Minibinder design against the DUF1036 domain-containing protein of Actinomycetes bacterium

Target sequence: MGLYFKNATVSPIWVIYGYESPGCEGGVDWAKKGWYQIMPASTVKVWSGWAGGDCWMYYAEDDFGHVWAGPYNTFVPWSNFDWCWNTASTSGKNIGMKIFCLDWDTMDHTKILTL

Starting binder: DDDDEERRRRMENLLLAIMIPLAEVSQFLKSIREILRAQGKENSVIFITAKNIVAILRSIGKIIKRLERANRQQ

Backbone model:
Amino acid sequence: MGLYFKNATVSPIWVIYGYESPGCEGGVDWAKKGWYQIMPASTVKVWSGWAGGDCWMYYAEDDFGHVWAGPYNTFVPWSNFDWCWNTASTSGKNIGMKIFCLDWDTMDHTKILTL
Amino acid sequence: DDDDEERRRRMENLLLAIMIPLAEVSQFLKSIREILRAQGKENSVIFITAKNIVAILRSIGKIIKRLERANRQQ
């Protein structure tokens, strides 16, 4: 069981994801974690628990200007991180995440990234 | 503390032991619905019963998932 991202493109993709984190500092019950590099045709596990019944956010980019982005804005650093949603710094960028929600009876899930 | 961590692990295992069989039954009933839908039998007693049971399981599953989430810490 768990949450996975699959790179169905021909270039490496870098992924960050958002997960529900009750009581996270900054007044928002979300956290954000990254970066996960996913080579072409490869799959990476980002979460080992039961994926269903939760909502998940993600953002991804490659080196060729392709972006998987959405309306949920947050700051992310250039380095690897595991932060509460409202955490920011002076070294990074603002991005927008997409959201998807899984039905409760989904034990695991793979979000497939395509162009 | 360590006693809280052990209690948390025991609770997680109990919640999973409940969630797994309920999710399997829910997925099975959903597959029965799809087979009947493909046959045009959406008005059948079996289809309507499966639909109703899936809805009940969804309500129960959401409650159990909220308990599982509340029990999780990272």
């Amino acid at each position: 069981m768990g949450l996975y991202f699959k790179n169905a493109t021909v270039s490496p993709i870098w992924v960050i994801y958002g997960y529900e984190s009750p009581g996270c500092e900054g007044g928002v019950d979300w956290a954000k974690k990254g970066w996960y590099q996913i080579m072409p045709a490869s799959t990476v596990k980002v979460w080992s628990g039961w994926a269903g019944g939760d909502c998940w956010m993600y953002y991804a980019e490659d080196d060729f200007g392709h972006v998987w982005a959405g309306p949920y804005n947050t700051f992310v650093p250039w380095s690897n991180f595991d932060w509460c949603w409202n955490t920011a710094s002076t070294s990074g960028k603002n991005i927008g995440m997409k959201i998807f929600c899984l039905d409760w009876d989904t034990m695991d899930h793979t979000k497939i990234l395509t162009l | 503390d360590d006693d809280d961590e052990e209690r948390r692990r025991r609770m997680e295992n109990l919640l999973l032991a409940i969630m797994i069989p309920l999710a399997e039954v829910s997925q099975f009933l959903k597959s029965i619905r799809e087979i009947l839908r493909a046959q045009g039998k959406e008005n059948s007693v079996i289809f309507i019963t499966a639909k109703n049971i899936v809805a009940i399981l969804r309500s129960i599953g959401k409650i159990i998932k909220r308990l599982e989430r509340a029990n999780r810490q990272q």

Every structure and binding outcome described here was computed, and none was measured by experiment.

1. Met19Ile with Ser26Pro, both in the binder's first helix, was predicted to be strongly deleterious, so the starting binder remained the working design. Met19 had rested against target Trp50, and Ser26 had hydrogen-bonded to target Asp105. The mutant could not be placed reliably on the target. Proline lacks the hydroxyl and may have distorted the helix, though its effect was not separated from that of Ile19.

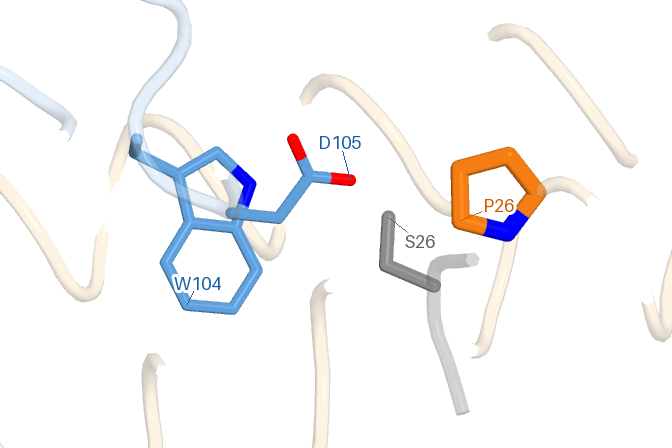
Ser26Pro laid onto the earlier pose, with the old side chain gray, the new one orange, and target Trp104 and Asp105 blue. These views use one predicted model apiece and draw its polar contacts as dashes; the text counts only contacts that most of the models share.

2. Ser26Asn with Arg69Glu came out far behind in the prediction. Asn26 kept the hydrogen bond to target Asp105 and touched target Trp104. In the second helix, Arg69 had formed salt bridges with target Glu20 and Asp54, whereas Glu69 put a negative charge beside that aspartate. Binder Arg72 lost its own bridge to it too. Charge repulsion seemed the likelier cause.

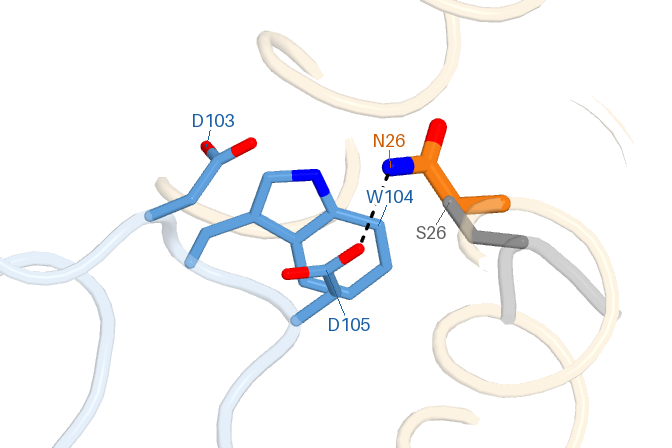
Ser26Asn beside target Asp103, Trp104 and Asp105.

3. Leu16Phe was favored by the calculation and became the working design. Leucine at this first-helix position had contacted target Met1 and Trp50. Phenylalanine kept both and also reached target Gly49, suggesting that its broad ring covered more of this loop surface.

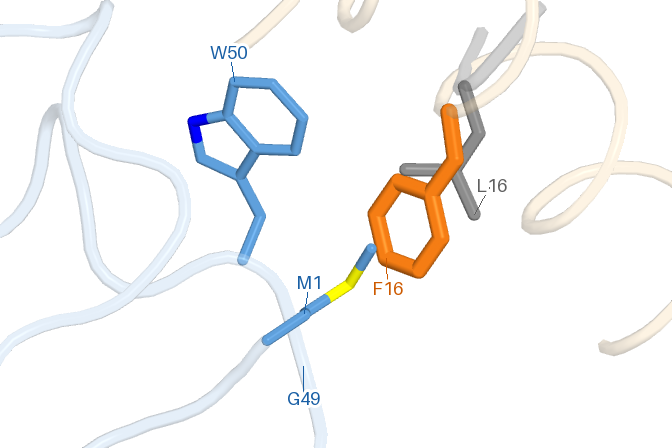
Leu16Phe beside target Met1, Gly49 and Trp50.

4. Phe16Ala made predicted binding weaker, and Phe16 stayed. Alanine touched only target Met1, giving up target Gly49 and Trp50. Binder Ser26 and Leu57 gained contact with target Trp104, but this apparently did not make up for cutting the ring back to a methyl group.

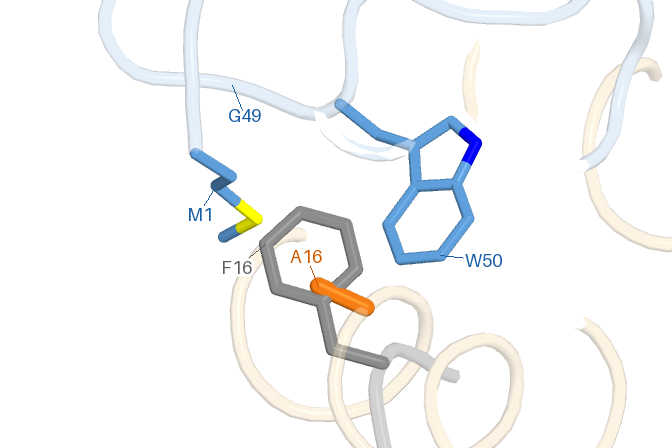
Phe16Ala beside target Met1, Gly49 and Trp50.

5. Met19Phe with Ala23Asp was heavily disfavored by the calculation, which found no dependable binding arrangement. Met19 had lain against target Trp50, while Ala23 had nestled among target Trp50, Trp104 and Asp105. An aspartate there would probably bury a charge between aromatic rings and beside another acid, although the bulkier Phe19 may also have contributed.

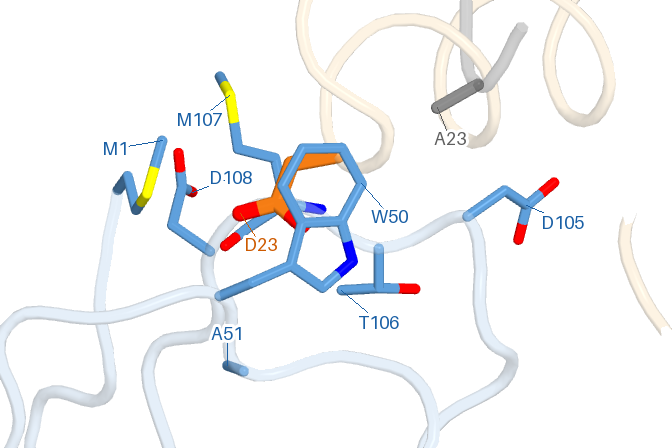
Ala23Asp laid onto the earlier pose, near target Trp50, Asp105 and Met107.

6. Phe16Ile with Arg69Lys was predicted to be neutral and was not carried forward. Ile16 retained only target Met1 from the ring's contacts. Lys69 preserved arginine's salt bridge to target Asp54 and hydrogen bond to the backbone of target Gly53, and added a bridge to target Glu20. Lysine thus appeared to suit this acidic patch, but two harmless replacements could not be distinguished from a gain offsetting a loss.

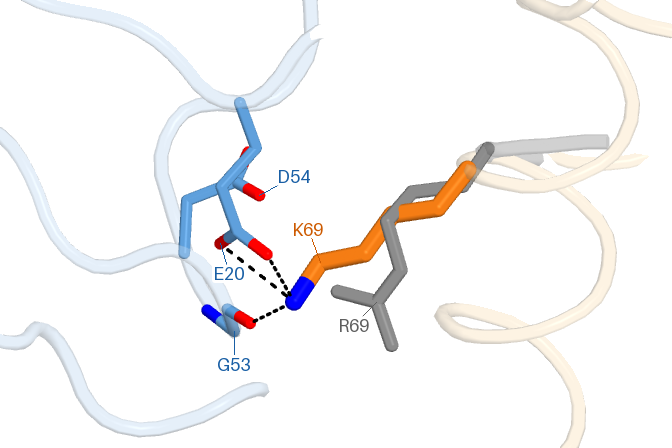
Arg69Lys beside target Glu20, Gly53 and Asp54.

7. Arg58Glu with Lys65Pro, both in the second helix, left predicted binding much weaker. Glu58 still leaned on target Trp104 but lost arginine's salt bridge to target Asp103. Lys65 had bridged to target Asp54 and hydrogen-bonded to the backbone of target Trp50 and Gly52; proline merely grazed that glycine. Binder Arg69 and Arg72 each lost a polar contact as well. Removing positive charge and straining the helix were both plausible causes.

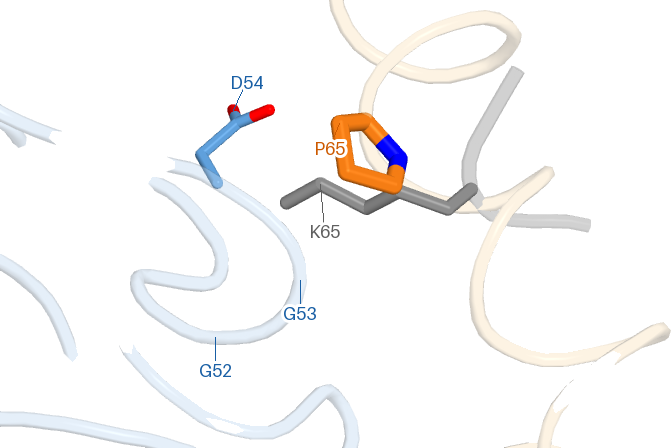
Lys65Pro near target Gly52, Gly53 and Asp54, with the old binder laid onto the new pose.

8. Ile20Thr came out about level in the prediction, and the working design kept Ile20. Isoleucine had sat against target Trp50, while the smaller, more polar threonine only brushed target Trp50 and Met107. That hydrophobic contact therefore seemed to contribute little.

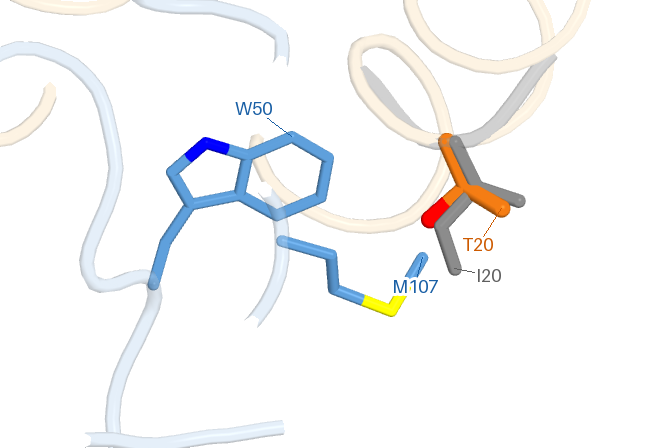
Ile20Thr beside target Trp50 and Met107.

9. Ser26Asp with Arg58Leu was predicted to be severely deleterious, and no trustworthy complex emerged. Ser26 had hydrogen-bonded to target Asp105, and Arg58 had paired with target Asp103 while touching target Trp104. Adding an acid and removing a base opposite this acidic loop probably spoiled the charge match, though neither replacement was tested alone.

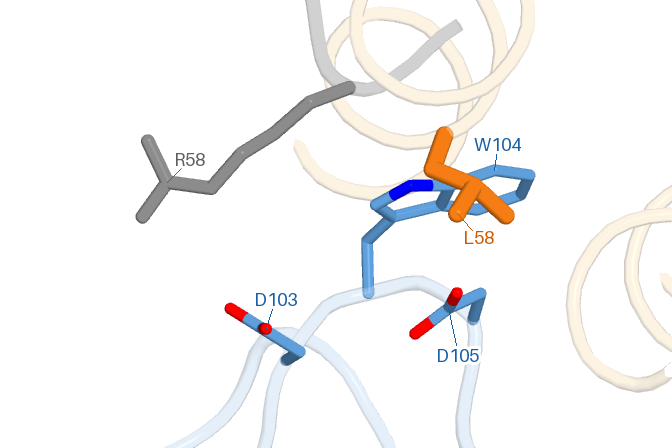
Arg58Leu laid onto the earlier pose, near target Asp103, Trp104 and Asp105.

10. Phe16Tyr with Met19Phe came out behind in the prediction. Tyr16 kept the ring's contacts and added a hydrogen bond to the backbone of target Trp50. Phe19 reached beyond that tryptophan to target Met1, Trp104 and Met107, while binder Ile20 shifted from target Trp50 to Met1. These broader contacts did not readily explain the loss, though crowding was possible.

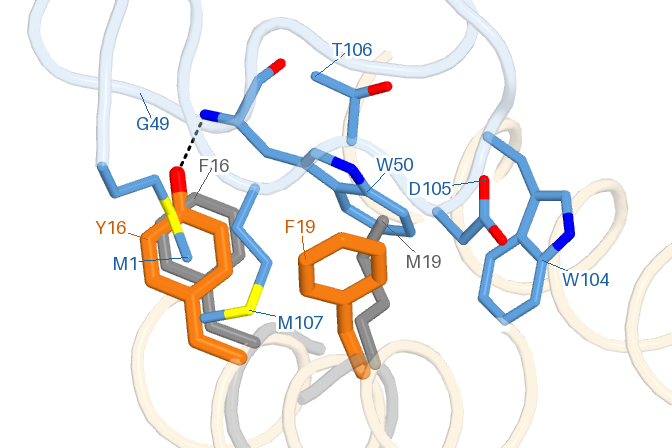
Phe16Tyr and Met19Phe near target Met1, Gly49, Trp50, Trp104 and Met107.

11. Met19Leu with Gln27His was predicted to be beneficial, and both joined Phe16 in the working design. Leu19 touched target Trp50 and Trp104, where methionine had touched only the former, and binder Ser26 also gained contact with the latter. His27 stayed against target Asp105 and bonded to its backbone, but lost glutamine's bond to its side chain. A compact hydrophobic group spanning both tryptophans offered a plausible explanation, although the gain belonged to the pair.

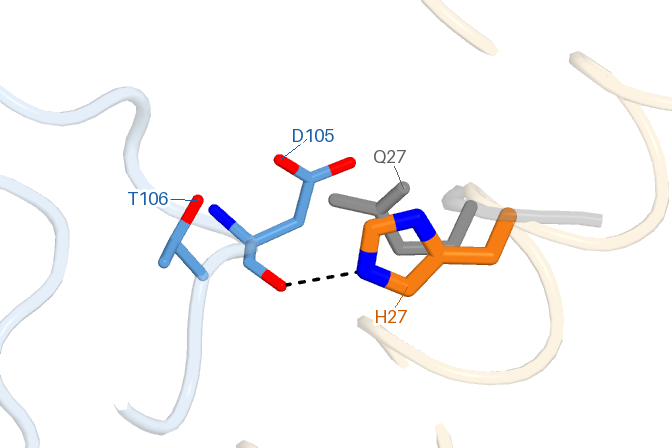
Gln27His beside target Asp105 and Thr106.

12. Ala23Leu with Arg72Met was strongly disfavored by the calculation. Leu23 kept alanine's neighbors and added target Met107. Met72 made no lasting contact, whereas arginine had lain against target Trp47 and bridged to target Asp54. Binder Lys65 also lost its hydrogen bonds to the target backbone, and Phe16 left target Gly49. Leucine may have wedged the surfaces apart while methionine removed a charged anchor.

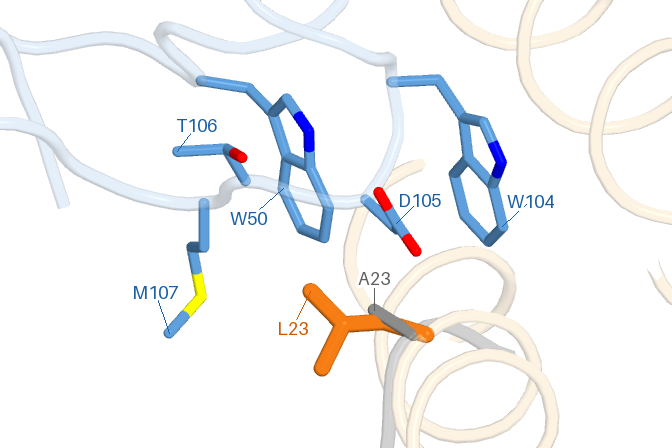
Ala23Leu near target Trp50, Trp104, Asp105 and Met107.

13. With Ile20Lys and Arg58Lys, predicted binding was stronger, and this mutant became the working design. Lys20 maintained contact with target Trp50, as Lys58 did with target Trp104. The salt bridges to target Asp103 from binder positions 58 and 30 both disappeared, so the contacts did not account for the gain. Extra positive charge facing an acidic target may have helped.

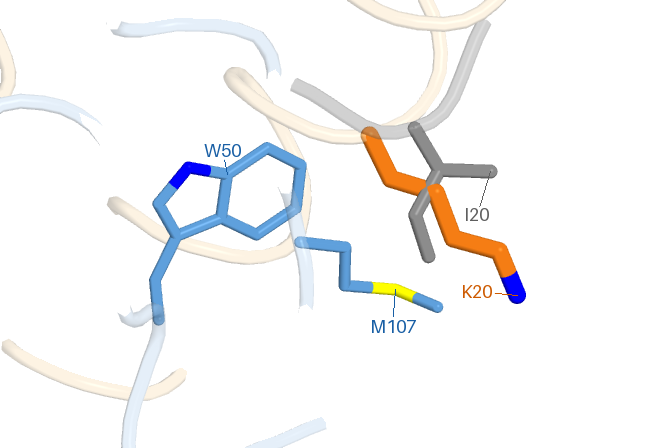
Ile20Lys beside target Trp50 and Met107.

14. Arg69Leu was predicted to be deleterious and was set aside. Arginine had touched target Glu20, bonded to the backbone of target Gly53 and bridged to target Asp54. Leucine contacted only target Pro22. Together with the glutamate and lysine mutants, this suggested that the position was best served by a positively charged hydrogen-bond donor.

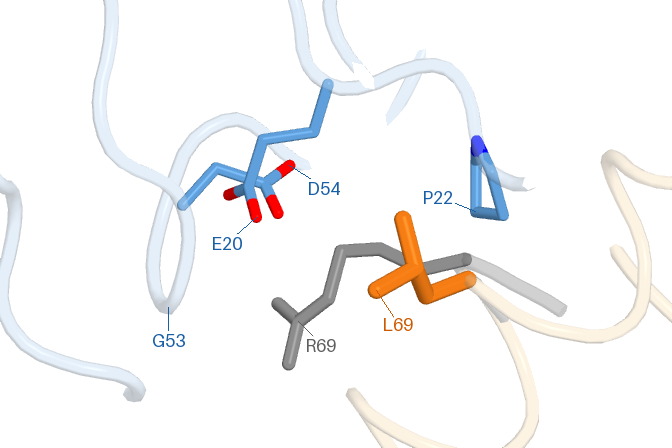
Arg69Leu beside target Glu20, Pro22, Gly53 and Asp54.

15. Phe16Glu left predicted binding essentially unchanged, and Phe16 was retained. Glutamate still touched target Met1 but exchanged the ring's packing against target Gly49 and Trp50 for a hydrogen bond to the tryptophan's backbone. That bond may have provided compensation unavailable to alanine.

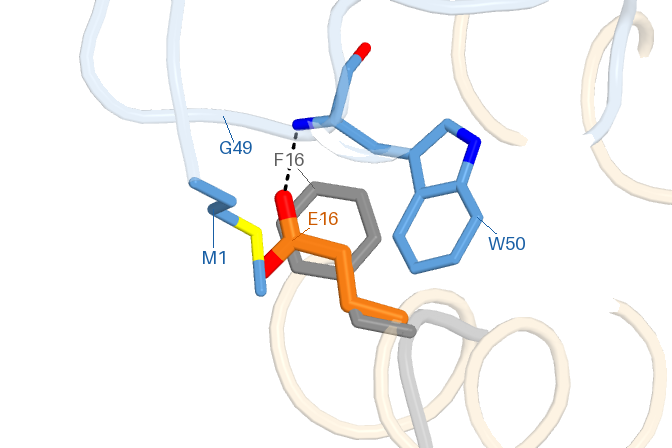
Phe16Glu beside target Met1, Gly49 and Trp50.

16. Arg72Lys fell far behind the working design in the prediction. Arginine had rested on target Trp47, bridged to target Asp54 and hydrogen-bonded to the backbone of target Glu20. Lysine only skimmed the tryptophan, and binder Arg69 lost contact with target Glu20. Since the charge was conserved, arginine's reach and flat guanidinium group were probably what mattered.

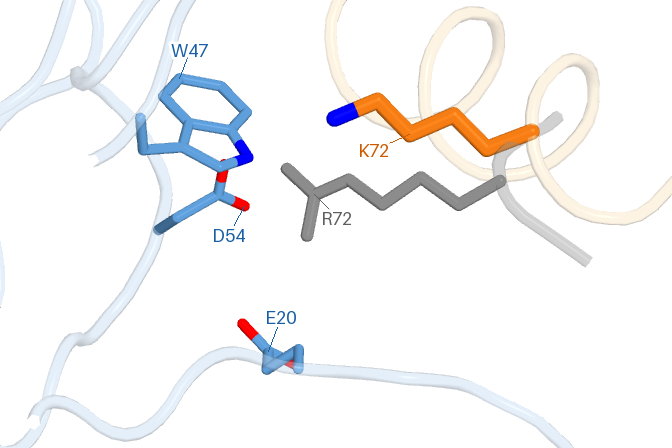
Arg72Lys beside target Glu20, Trp47 and Asp54.

The best design overall was mutant 13, which carried Leu16Phe, Met19Leu, Ile20Lys, Gln27His and Arg58Lys. Its predicted binding was much stronger than that of the starting binder, and its interface was modelled with confidence.

Final sequence: DDDDEERRRRMENLLFAILKPLAEVSHFLKSIREILRAQGKENSVIFITAKNIVAILKSIGKIIKRLERANRQQ

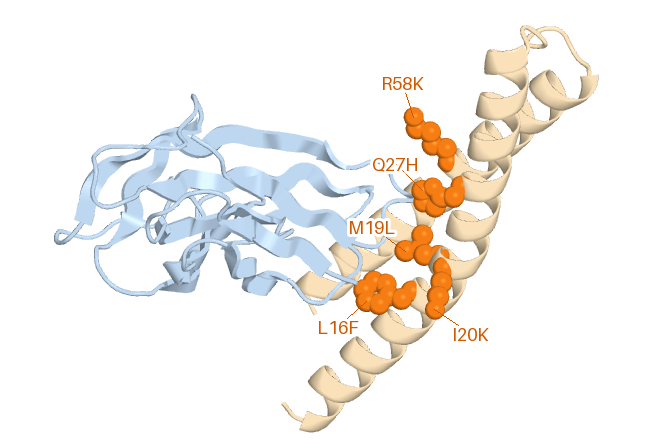
The final complex, with the target pale blue, the binder pale orange and side chains that differ from the start as orange spheres.

On the binder's first helix, the predictions favored a close fit against target Trp50 and Trp104, with leucine at 19 and 22 and a small alanine at 23. Phenylalanine at 16 beat leucine and alanine, although glutamate did about as well, and position 20 tolerated polar side chains. Binder Ser26, His27 and Lys30 met target Asp105 with hydrogen bonds and a salt bridge.

On the second helix, they favored positive side chains around target Asp54: Lys65, arginine or possibly lysine at 69, and specifically arginine at 72. Binder Leu57 and Lys58 covered target Trp104, while salt bridges to target Asp103 appeared dispensable. The clearest things to avoid were alanine at 16, leucine at 69 and lysine at 72. On the evidence of paired replacements only, the predictions also disfavored prolines in either helix, acids at 23, 26, 58 or 69, and added bulk at 19 or 23.